Mutating a nanobody against a putative Se/S carrier protein

The target was a putative Se/S carrier protein-like domain-containing protein from Halanaerobiales.

Target sequence: MEEKQKYNLIIFNSTHQALAAEDLLLAANCKFNLVPILPEISADCGLAIRFQIEQTEILNLLKQAKIEMAGYYKVVKSGINKNITQLEI

Starting nanobody, numbered sequentially along the chain: QVQLQESGGGLVQAGGSLRLSCAASGTGFRIKSFGWYRQAPGKEREFVAAITRDGYTAYADSVKGRFTISRDNAKNTVYLQMNSLKPEDTAVYYCAVNAIHRGTGERYYYWGQGTQVTVSS

In silico complex, binder last:
């Protein structure tokens, strides 16, 4: 069985909201990356916040700040295969 | 470089209030966001509150509803209004900034030296 990589993604309704999320998370000293939205999630170009599943505080901080989020996902990657599950915000 | 000057700490009785300030200065930097952190003796430094340039805010659960973060962008200053203080809030409070160097676009984190807050029972 191949080693699986697991991470979360949060996508936003606008680039402005994604950048605001980045600023907030940097201010809170969270560990994350700003990345393009996966094509499997949206055909539109846009930005997402990628973080390890252990970083459970990230979703709570964004919700508390009332930064609108367009989706929340778990990605499980094994080799070239991706399993993308939409999670409840 | 960005320099941070904290002020407003002191001794206060439980149930009291204090207002902390932190002024940021630095030629050639754009201040993006401010954070407040605290460290009690023998404990790790912990997040207290954050505010972005656009005014989004977040708080640690332990202070939510009692503390309010705000900023004055014209003065590059962040404030922390601390109400209903408890002995557990006793700590050195640090201000931090996320800044961008205008010439290079590189991001930097700067920390203040801290201000003591002591809440007596």
């Amino acid at each position: 069985m191949e080693e699986k990589q697991k991470y979360n993604l949060i996508i936003f309704n606008s680039t402005h909201q994604a950048l605001a999320a980045e600023d907030l998370l940097l201010a809170a000293n969270c560990k994350f990356n700003l990345v393009p939205i996966l094509p499997e999630i949206s055909a539109d170009c846009g930005l997402a916040i990628r973080f390890q599943i252990e970083q459970t505080e990230i979703l709570n901080l964004l919700k508390q700040a009332k930064i609108e989020m367009a989706g929340y996902y778990k990605v499980v990657k094994s080799g070239i295969n991706k399993n993308i599950t939409q999670l409840e915000i | 470089q960005v320099q941070l000057q904290e002020s407003g700490g002191g001794l206060v009785q439980a149930g009291g209030s204090l207002r902390l300030s932190c002024a940021a200065s630095g030629t050639g930097f754009r201040i993006k966001s401010f954070g407040w952190y605290r460290q009690a003796p023998g404990k790790e430094r912990e997040f207290v509150a954050a505010i972005t340039r656009d005014g989004y805010t977040a708080y640690a659960d332990s202070v939510k509803g009692r503390f309010t973060i705000s900023r004055d962008n014209a003065k590059n200053t962040v404030y922390l209004q601390m109400n209903s203080l408890k002995p557990e809030d006793t700590a050195v409070y640090y201000c931090a900034v996320n800044a961008i160097h205008r010439g290079t676009g590189e991001r930097y984190y700067y920390w203040g030296q801290g201000t003591q807050v002591t809440v007596s029972s």

Binding was never measured, and every structure and outcome here is a computational prediction.

Round 1. The predicted outcome of phenylalanine in place of Tyr109, in CDR3, was no real change in binding. The tyrosine had hydrogen-bonded to the backbone of target Ala27, whereas phenylalanine, lacking the hydroxyl, only grazed target Leu26. That bond seemed to be worth little, and the starting design remained the current lead.

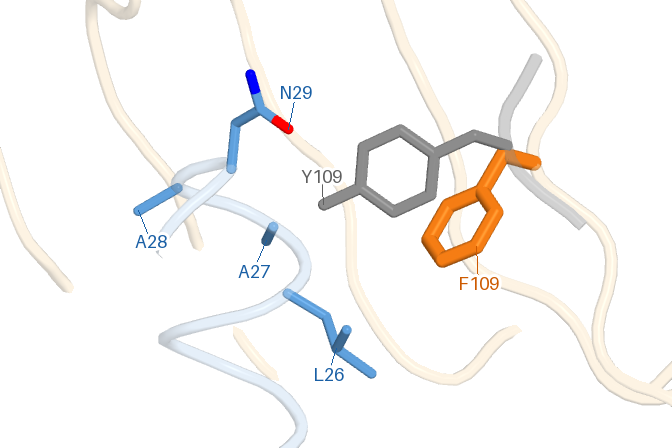
Phenylalanine (orange) in place of Tyr109 (gray), with target Leu26, Ala27, Ala28 and Asn29 in blue. Each close-up shows one of several predicted models, with close polar atoms joined by dashes; the discussion ignores those that don't recur across predictions.

Round 2. Given tyrosine in place of Asp54, in CDR2, the nanobody was expected to bind worse. The aspartate had hardly reached target His16, and the ring now lay against both His16 and Ala20. Over in CDR3, however, Tyr109 lost its bond to the target backbone. Since that bond had looked dispensable, the contacts did not explain the setback, and Asp54 stayed.

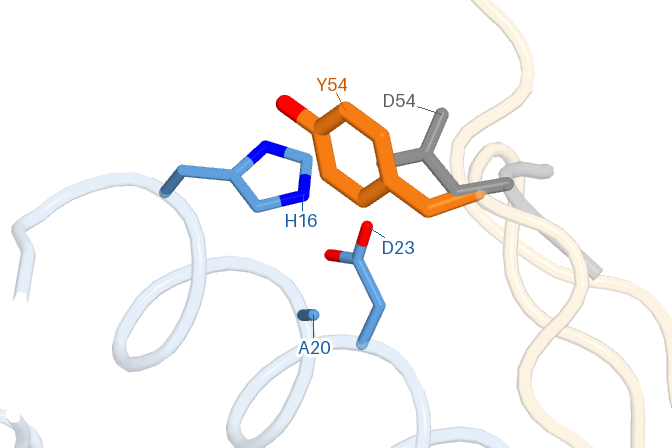
Tyrosine in place of Asp54, with target His16, Ala20 and Asp23.

Round 3. Taken alone, alanine in place of Thr57, in CDR2, gave tighter predicted binding than the current lead. Threonine had only brushed target Leu24, Gln64 and Ala65, but alanine made a backbone-to-backbone hydrogen bond with Ala65. Packing against target Gln64 also passed from the nanobody's Tyr59 to Ala58. Removing the branched side chain probably let this stretch of main chain settle against the target helix. The variant became the current lead.

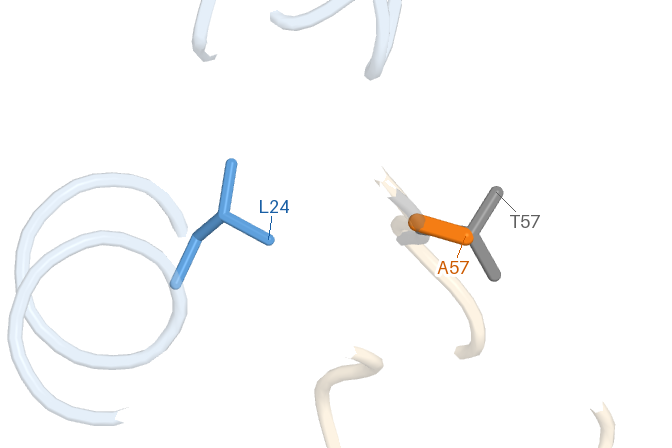
Alanine in place of Thr57, with target Leu24.

Round 4. Glutamine in place of Tyr109 made a better binder in the model. It traded the bond to the backbone of target Ala27 for one to Asn29, in the loop following that helix, and the nanobody's framework residue Tyr37 gained a further bond to Asn29. A flexible polar side chain seemed to suit this exposed amide better than either aromatic ring had. Gln109 was carried forward alongside Ala57.

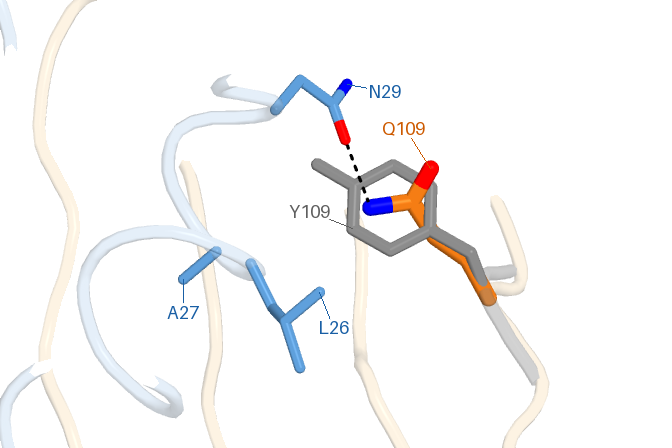
Glutamine in place of Tyr109, with target Leu26, Ala27 and Asn29.

Round 5. Once leucine was put in place of Tyr56, in CDR2, the modelled grip was looser than the current lead's. The ring had spanned target Ala20, Ala65 and Ile67, and leucine kept only Ile67. A new backbone hydrogen bond from the nanobody's Ser33 to target Asp23 did not compensate. The hydrophobic patch apparently needed a broader side chain to cover it, so Tyr56 stayed.

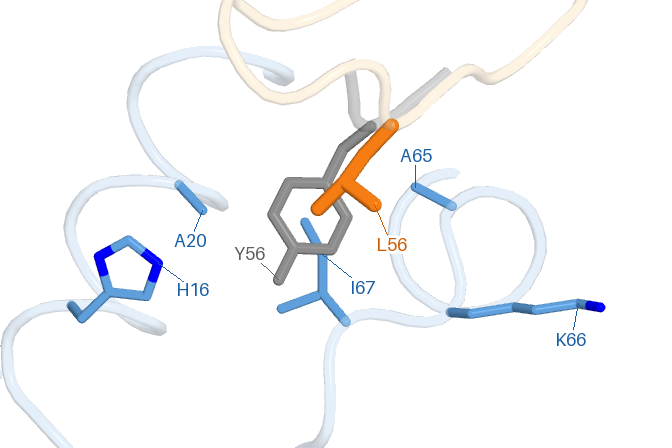
Leucine in place of Tyr56, with target His16, Ala20, Ala65, Lys66 and Ile67.

Round 6. With tryptophan in place of Asp54 and asparagine in place of Arg107, in CDR3, predicted affinity stayed about level. The tryptophan rested against target His16, Leu19 and Ala20, while the asparagine gave up arginine's salt bridge to target Glu22 and most of its contact with Leu26. The nanobody's Arg53 gained a salt bridge to target Asp23, and Tyr56 bonded to target His16 and reached Lys66. Gains may have offset losses, but the two mutations could not be judged separately, and neither was kept.

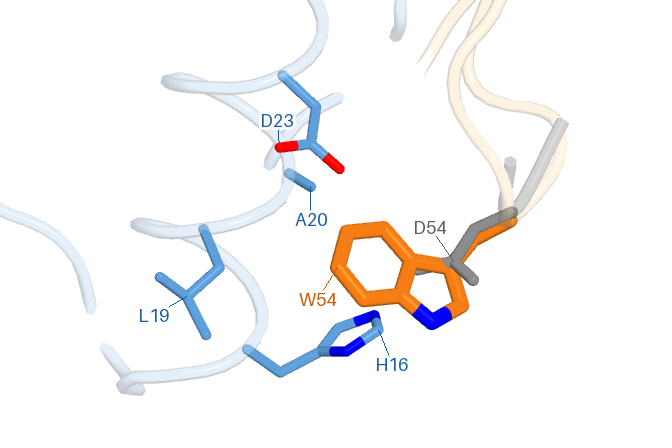
Tryptophan in place of Asp54, with target His16, Leu19, Ala20 and Asp23.

Round 7. The computed outcome of alanine in place of Phe34, in CDR1, was a loss of binding. Neither residue had more than a glancing contact with target Ala27, yet the nanobody's Tyr37 lost its recently gained bond to Asn29, and Ala58 came away from target Gln64. This position usually points into a nanobody's core, so the ring may have supported the binding face from behind. Phe34 was retained.

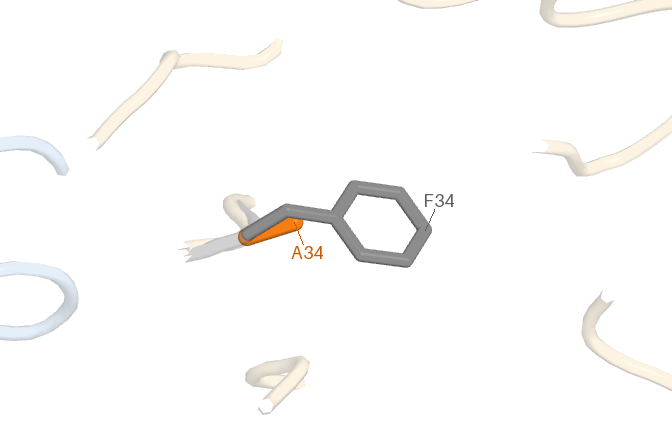
Alanine in place of Phe34, with no target residue near enough to be drawn.

Round 8. Given threonine in place of Tyr56, the nanobody was predicted to bind far worse than the current lead. Threonine still met target Ala65 and Ile67 but fell short of Ala20, and the round 4 bonds from Tyr37 and Gln109 to target Asn29 disappeared. Both smaller replacements had thus lost Ala20, suggesting that the tyrosine mattered as a bridge between two target helices. The mutation was dropped.

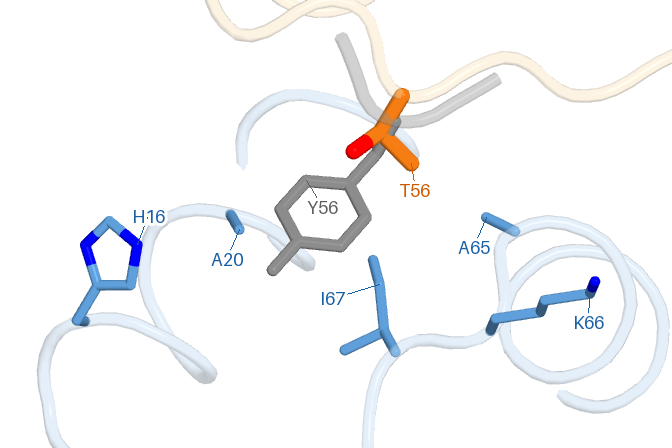
Threonine in place of Tyr56, with target His16, Ala20, Ala65, Lys66 and Ile67.

Round 9. On its own, lysine in place of Gln109 looked likely to bind about as tightly as the current lead. It kept the hydrogen bond to target Asn29 and added one to the backbone of Leu26, though the nanobody's Tyr37 lost its extra bond to Asn29. Either flexible hydrogen-bond donor seemed to serve here, and Gln109 stayed.

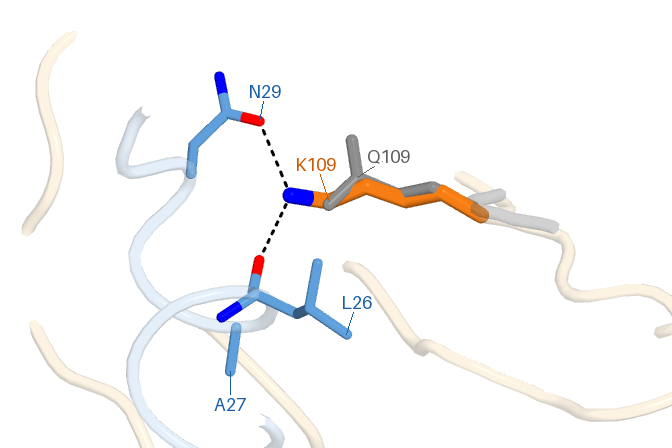
Lysine in place of Gln109, with target Leu26, Ala27 and Asn29.

Round 10. Tyrosine in place of Ala58, in CDR2, made a far worse binder in the model. It touched the same target residues as alanine, Leu24, Leu61 and Gln64, but the nanobody's Phe47 parted from Leu61, and Tyr37 and Gln109 lost their round 4 bonds to Asn29. The ring was probably too bulky for this spot between the helices and levered the surfaces apart. Ala58 was kept.

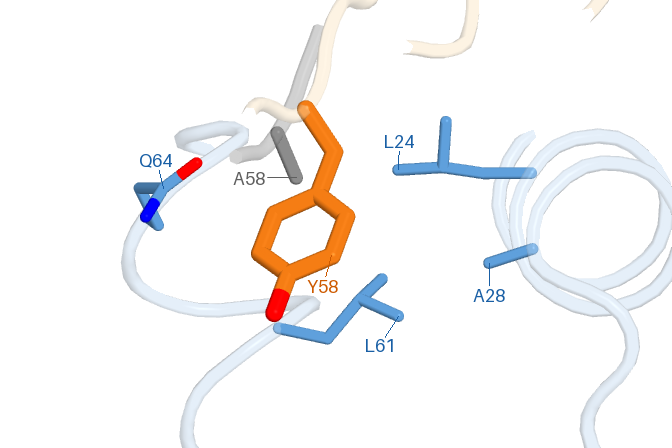
Tyrosine in place of Ala58, with target Leu24, Ala28, Leu61 and Gln64.

Round 11. Once isoleucine was put in place of Lys32, in CDR1, the expected grip was about the same. The lysine had formed a salt bridge with target Asp23 in the starting design, but in the current lead it only skimmed that residue. Isoleucine sat more closely against Asp23, although it could not pair with the charge. There was apparently little to lose or gain, and Lys32 stayed.

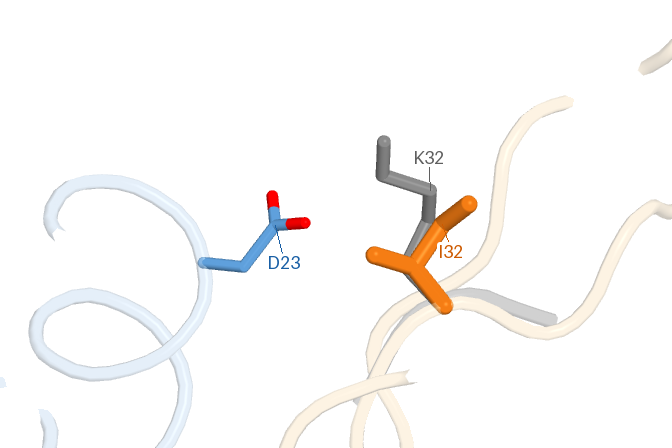
Isoleucine in place of Lys32, with target Asp23.

Round 12. With asparagine in place of Asp54 and serine in place of Ala58, computed affinity was essentially retained. Asparagine, like aspartate, scarcely reached target His16. Serine stayed against target Leu24 and Leu61, no longer lay against Gln64, and hydrogen-bonded to the backbone of Leu61 and Ala65. Those bonds may only have repaid the cost of burying a hydroxyl. Neither mutation was carried forward.

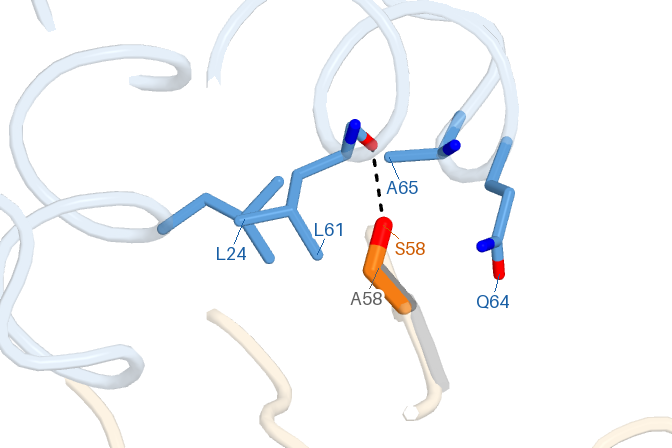
Serine in place of Ala58, with target Leu24, Leu61, Gln64 and Ala65.

Round 13. The predicted outcome of glycine in place of Ser33, in CDR1, together with asparagine in place of Tyr59, in CDR2, was a gain in binding. Glycine gave up serine's hydrogen bonds to target Asp23 and only brushed Ala27, while Asn59 preserved the backbone bond to target Gln64. The nanobody's Ala50 now also met target Ala28, and Tyr56 bonded to His16, although Tyr37 lost its extra bond to Asn29 and Ala58 left Leu24. The nanobody may have reseated more comfortably on the helix, but neither mutation could be credited alone. Both entered the current lead.

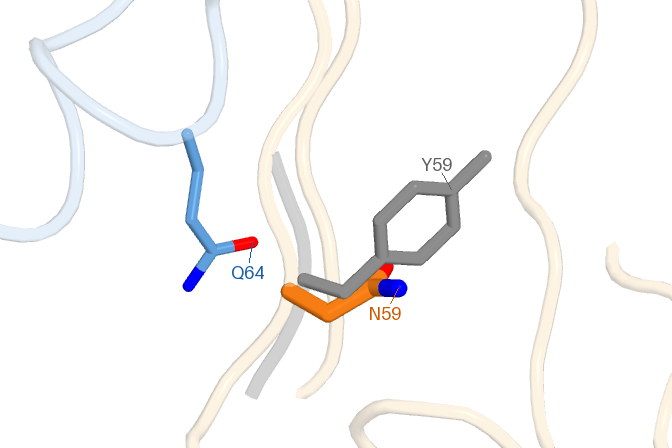
Asparagine in place of Tyr59, with target Gln64.

Round 14. Given glycine in place of Ala58, the nanobody was expected to bind much as the current lead did. Alanine's packing against target Leu61 and Gln64 faded to light contact with those residues and Leu24. Set beside the serine and tyrosine variants, this suggested that being small mattered more here than the methyl group itself. Ala58 stayed.

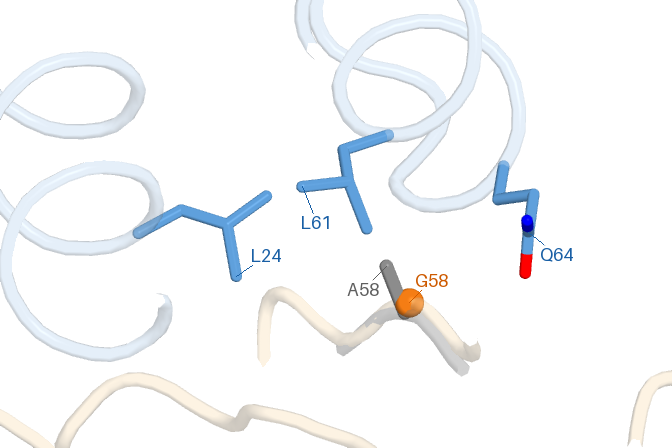
Glycine in place of Ala58, with target Leu24, Leu61 and Gln64.

Round 15. Taken alone, phenylalanine in place of Ala50, in CDR2, gave weaker predicted binding. Alanine had nestled against target Ala27 and Ala28, whereas the ring lay across Asp23, Leu24 and Ala27. The nanobody gained a salt bridge from Lys32 to Asp23, a hydrogen bond from Asp54 to His16 and contact between Phe47 and Ala27. However, Phe47 left target Leu61, and Tyr37 lost both its packing and its backbone bond with Asn29. The added bulk probably tilted a close-fitting face, and the mutation was set aside.

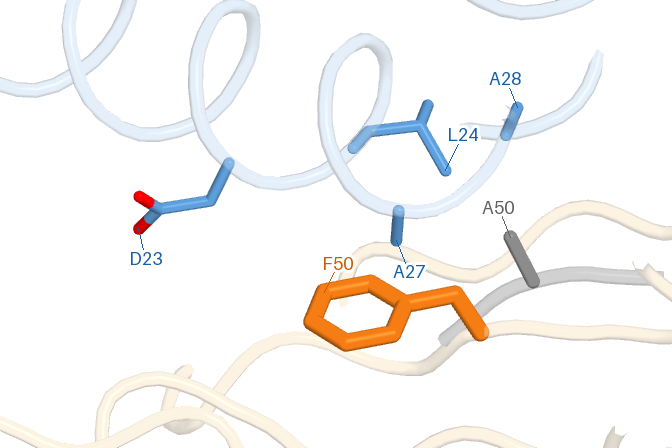
Phenylalanine in place of Ala50, with target Asp23, Leu24, Ala27 and Ala28.

Round 16. Glutamate in place of Asp54 brought no real change in modelled binding. Where aspartate had only grazed target His16, the longer side chain carried its negative charge close to target Asp23, and the nanobody's Tyr56 lost its bond to His16. Neither seemed costly, perhaps because water screened the charges at the interface's edge. Asp54 remained.

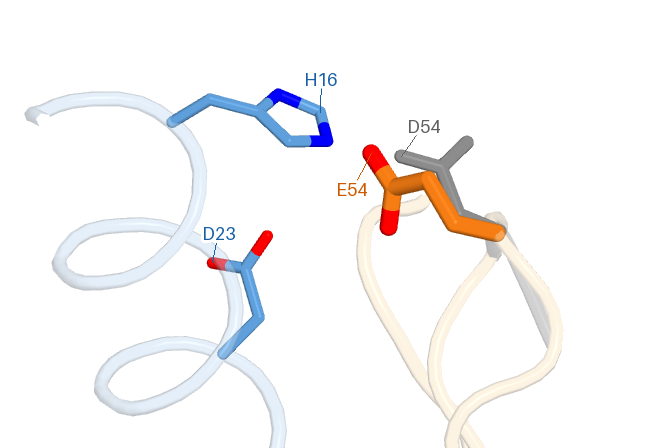
Glutamate in place of Asp54, with target His16 and Asp23.

Round 17. Once tyrosine was put in place of Asn59 and glycine in place of Thr104, in CDR3, the predicted grip was about as tight as the current lead's. Position 59 kept its backbone bond to target Gln64, neither residue at 104 touched the target consistently, and Ala58 regained contact with target Leu24. This hinted that Gly33 had mattered more than Asn59 in round 13, though the accompanying mutation left that uncertain. The current lead was unchanged.

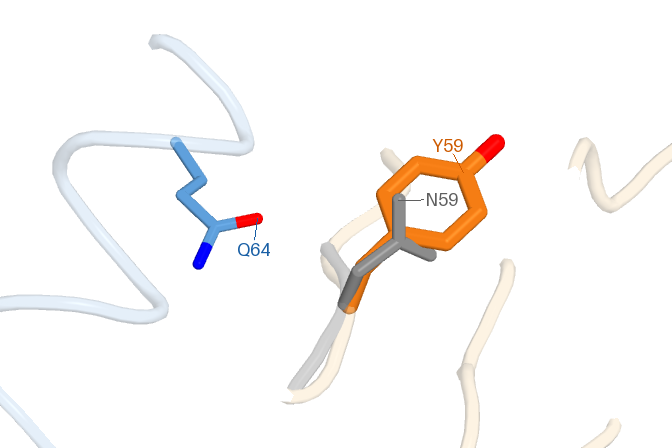
Tyrosine in place of Asn59, with target Gln64.

The best design was therefore that of round 13, carrying Gly33, Ala57, Asn59 and Gln109. It was predicted to bind far better than the starting nanobody, with a confidently modelled interface.

Final sequence: QVQLQESGGGLVQAGGSLRLSCAASGTGFRIKGFGWYRQAPGKEREFVAAITRDGYAANADSVKGRFTISRDNAKNTVYLQMNSLKPEDTAVYYCAVNAIHRGTGERYQYWGQGTQVTVSS

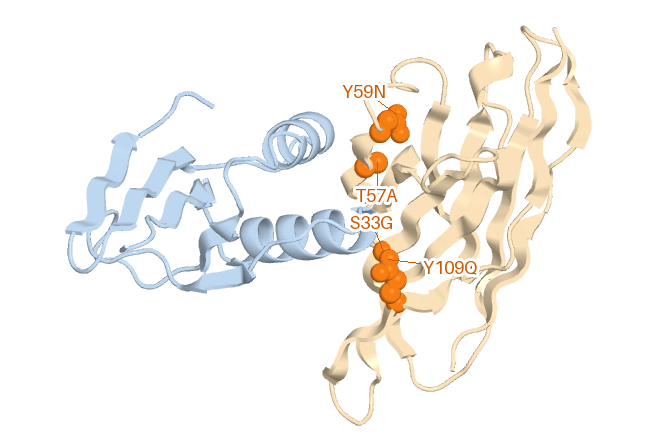
The final complex, with the target pale blue, the nanobody pale orange and the side chains that differ from the start as orange spheres.

The predictions favored a nanobody that fitted closely over the target's helical, largely hydrophobic face. Tyrosine was preferred at nanobody position 56, covering target Ala20, Ala65 and Ile67 and bonding to His16. Small residues suited position 50, opposite Ala27 and Ala28, and position 58, opposite Leu61 and Gln64. Alanine at 57 and the main chain at 59 offered backbone hydrogen bonds to the target, and glycine at 33 was favored in company with Asn59.

Around these, the nanobody's Tyr37 held the target backbone at Ala27 and Asn29, Phe47 covered Ala28 and Leu61, Thr52 met Asp23 and Leu24, and Arg107 paired with Glu22 and Asp23. Of these four, only Arg107 was varied, and never alone. A flexible polar side chain was preferred at 109, although Gln109 was no longer among the clear contacts in the final model.

The predictions argued against aromatic rings at 50 or 58, leucine or threonine at 56, tyrosine at 54 and stripping the ring from Phe34. Extra contacts alone were a poor guide to predicted binding, particularly when they came at the expense of the fit elsewhere.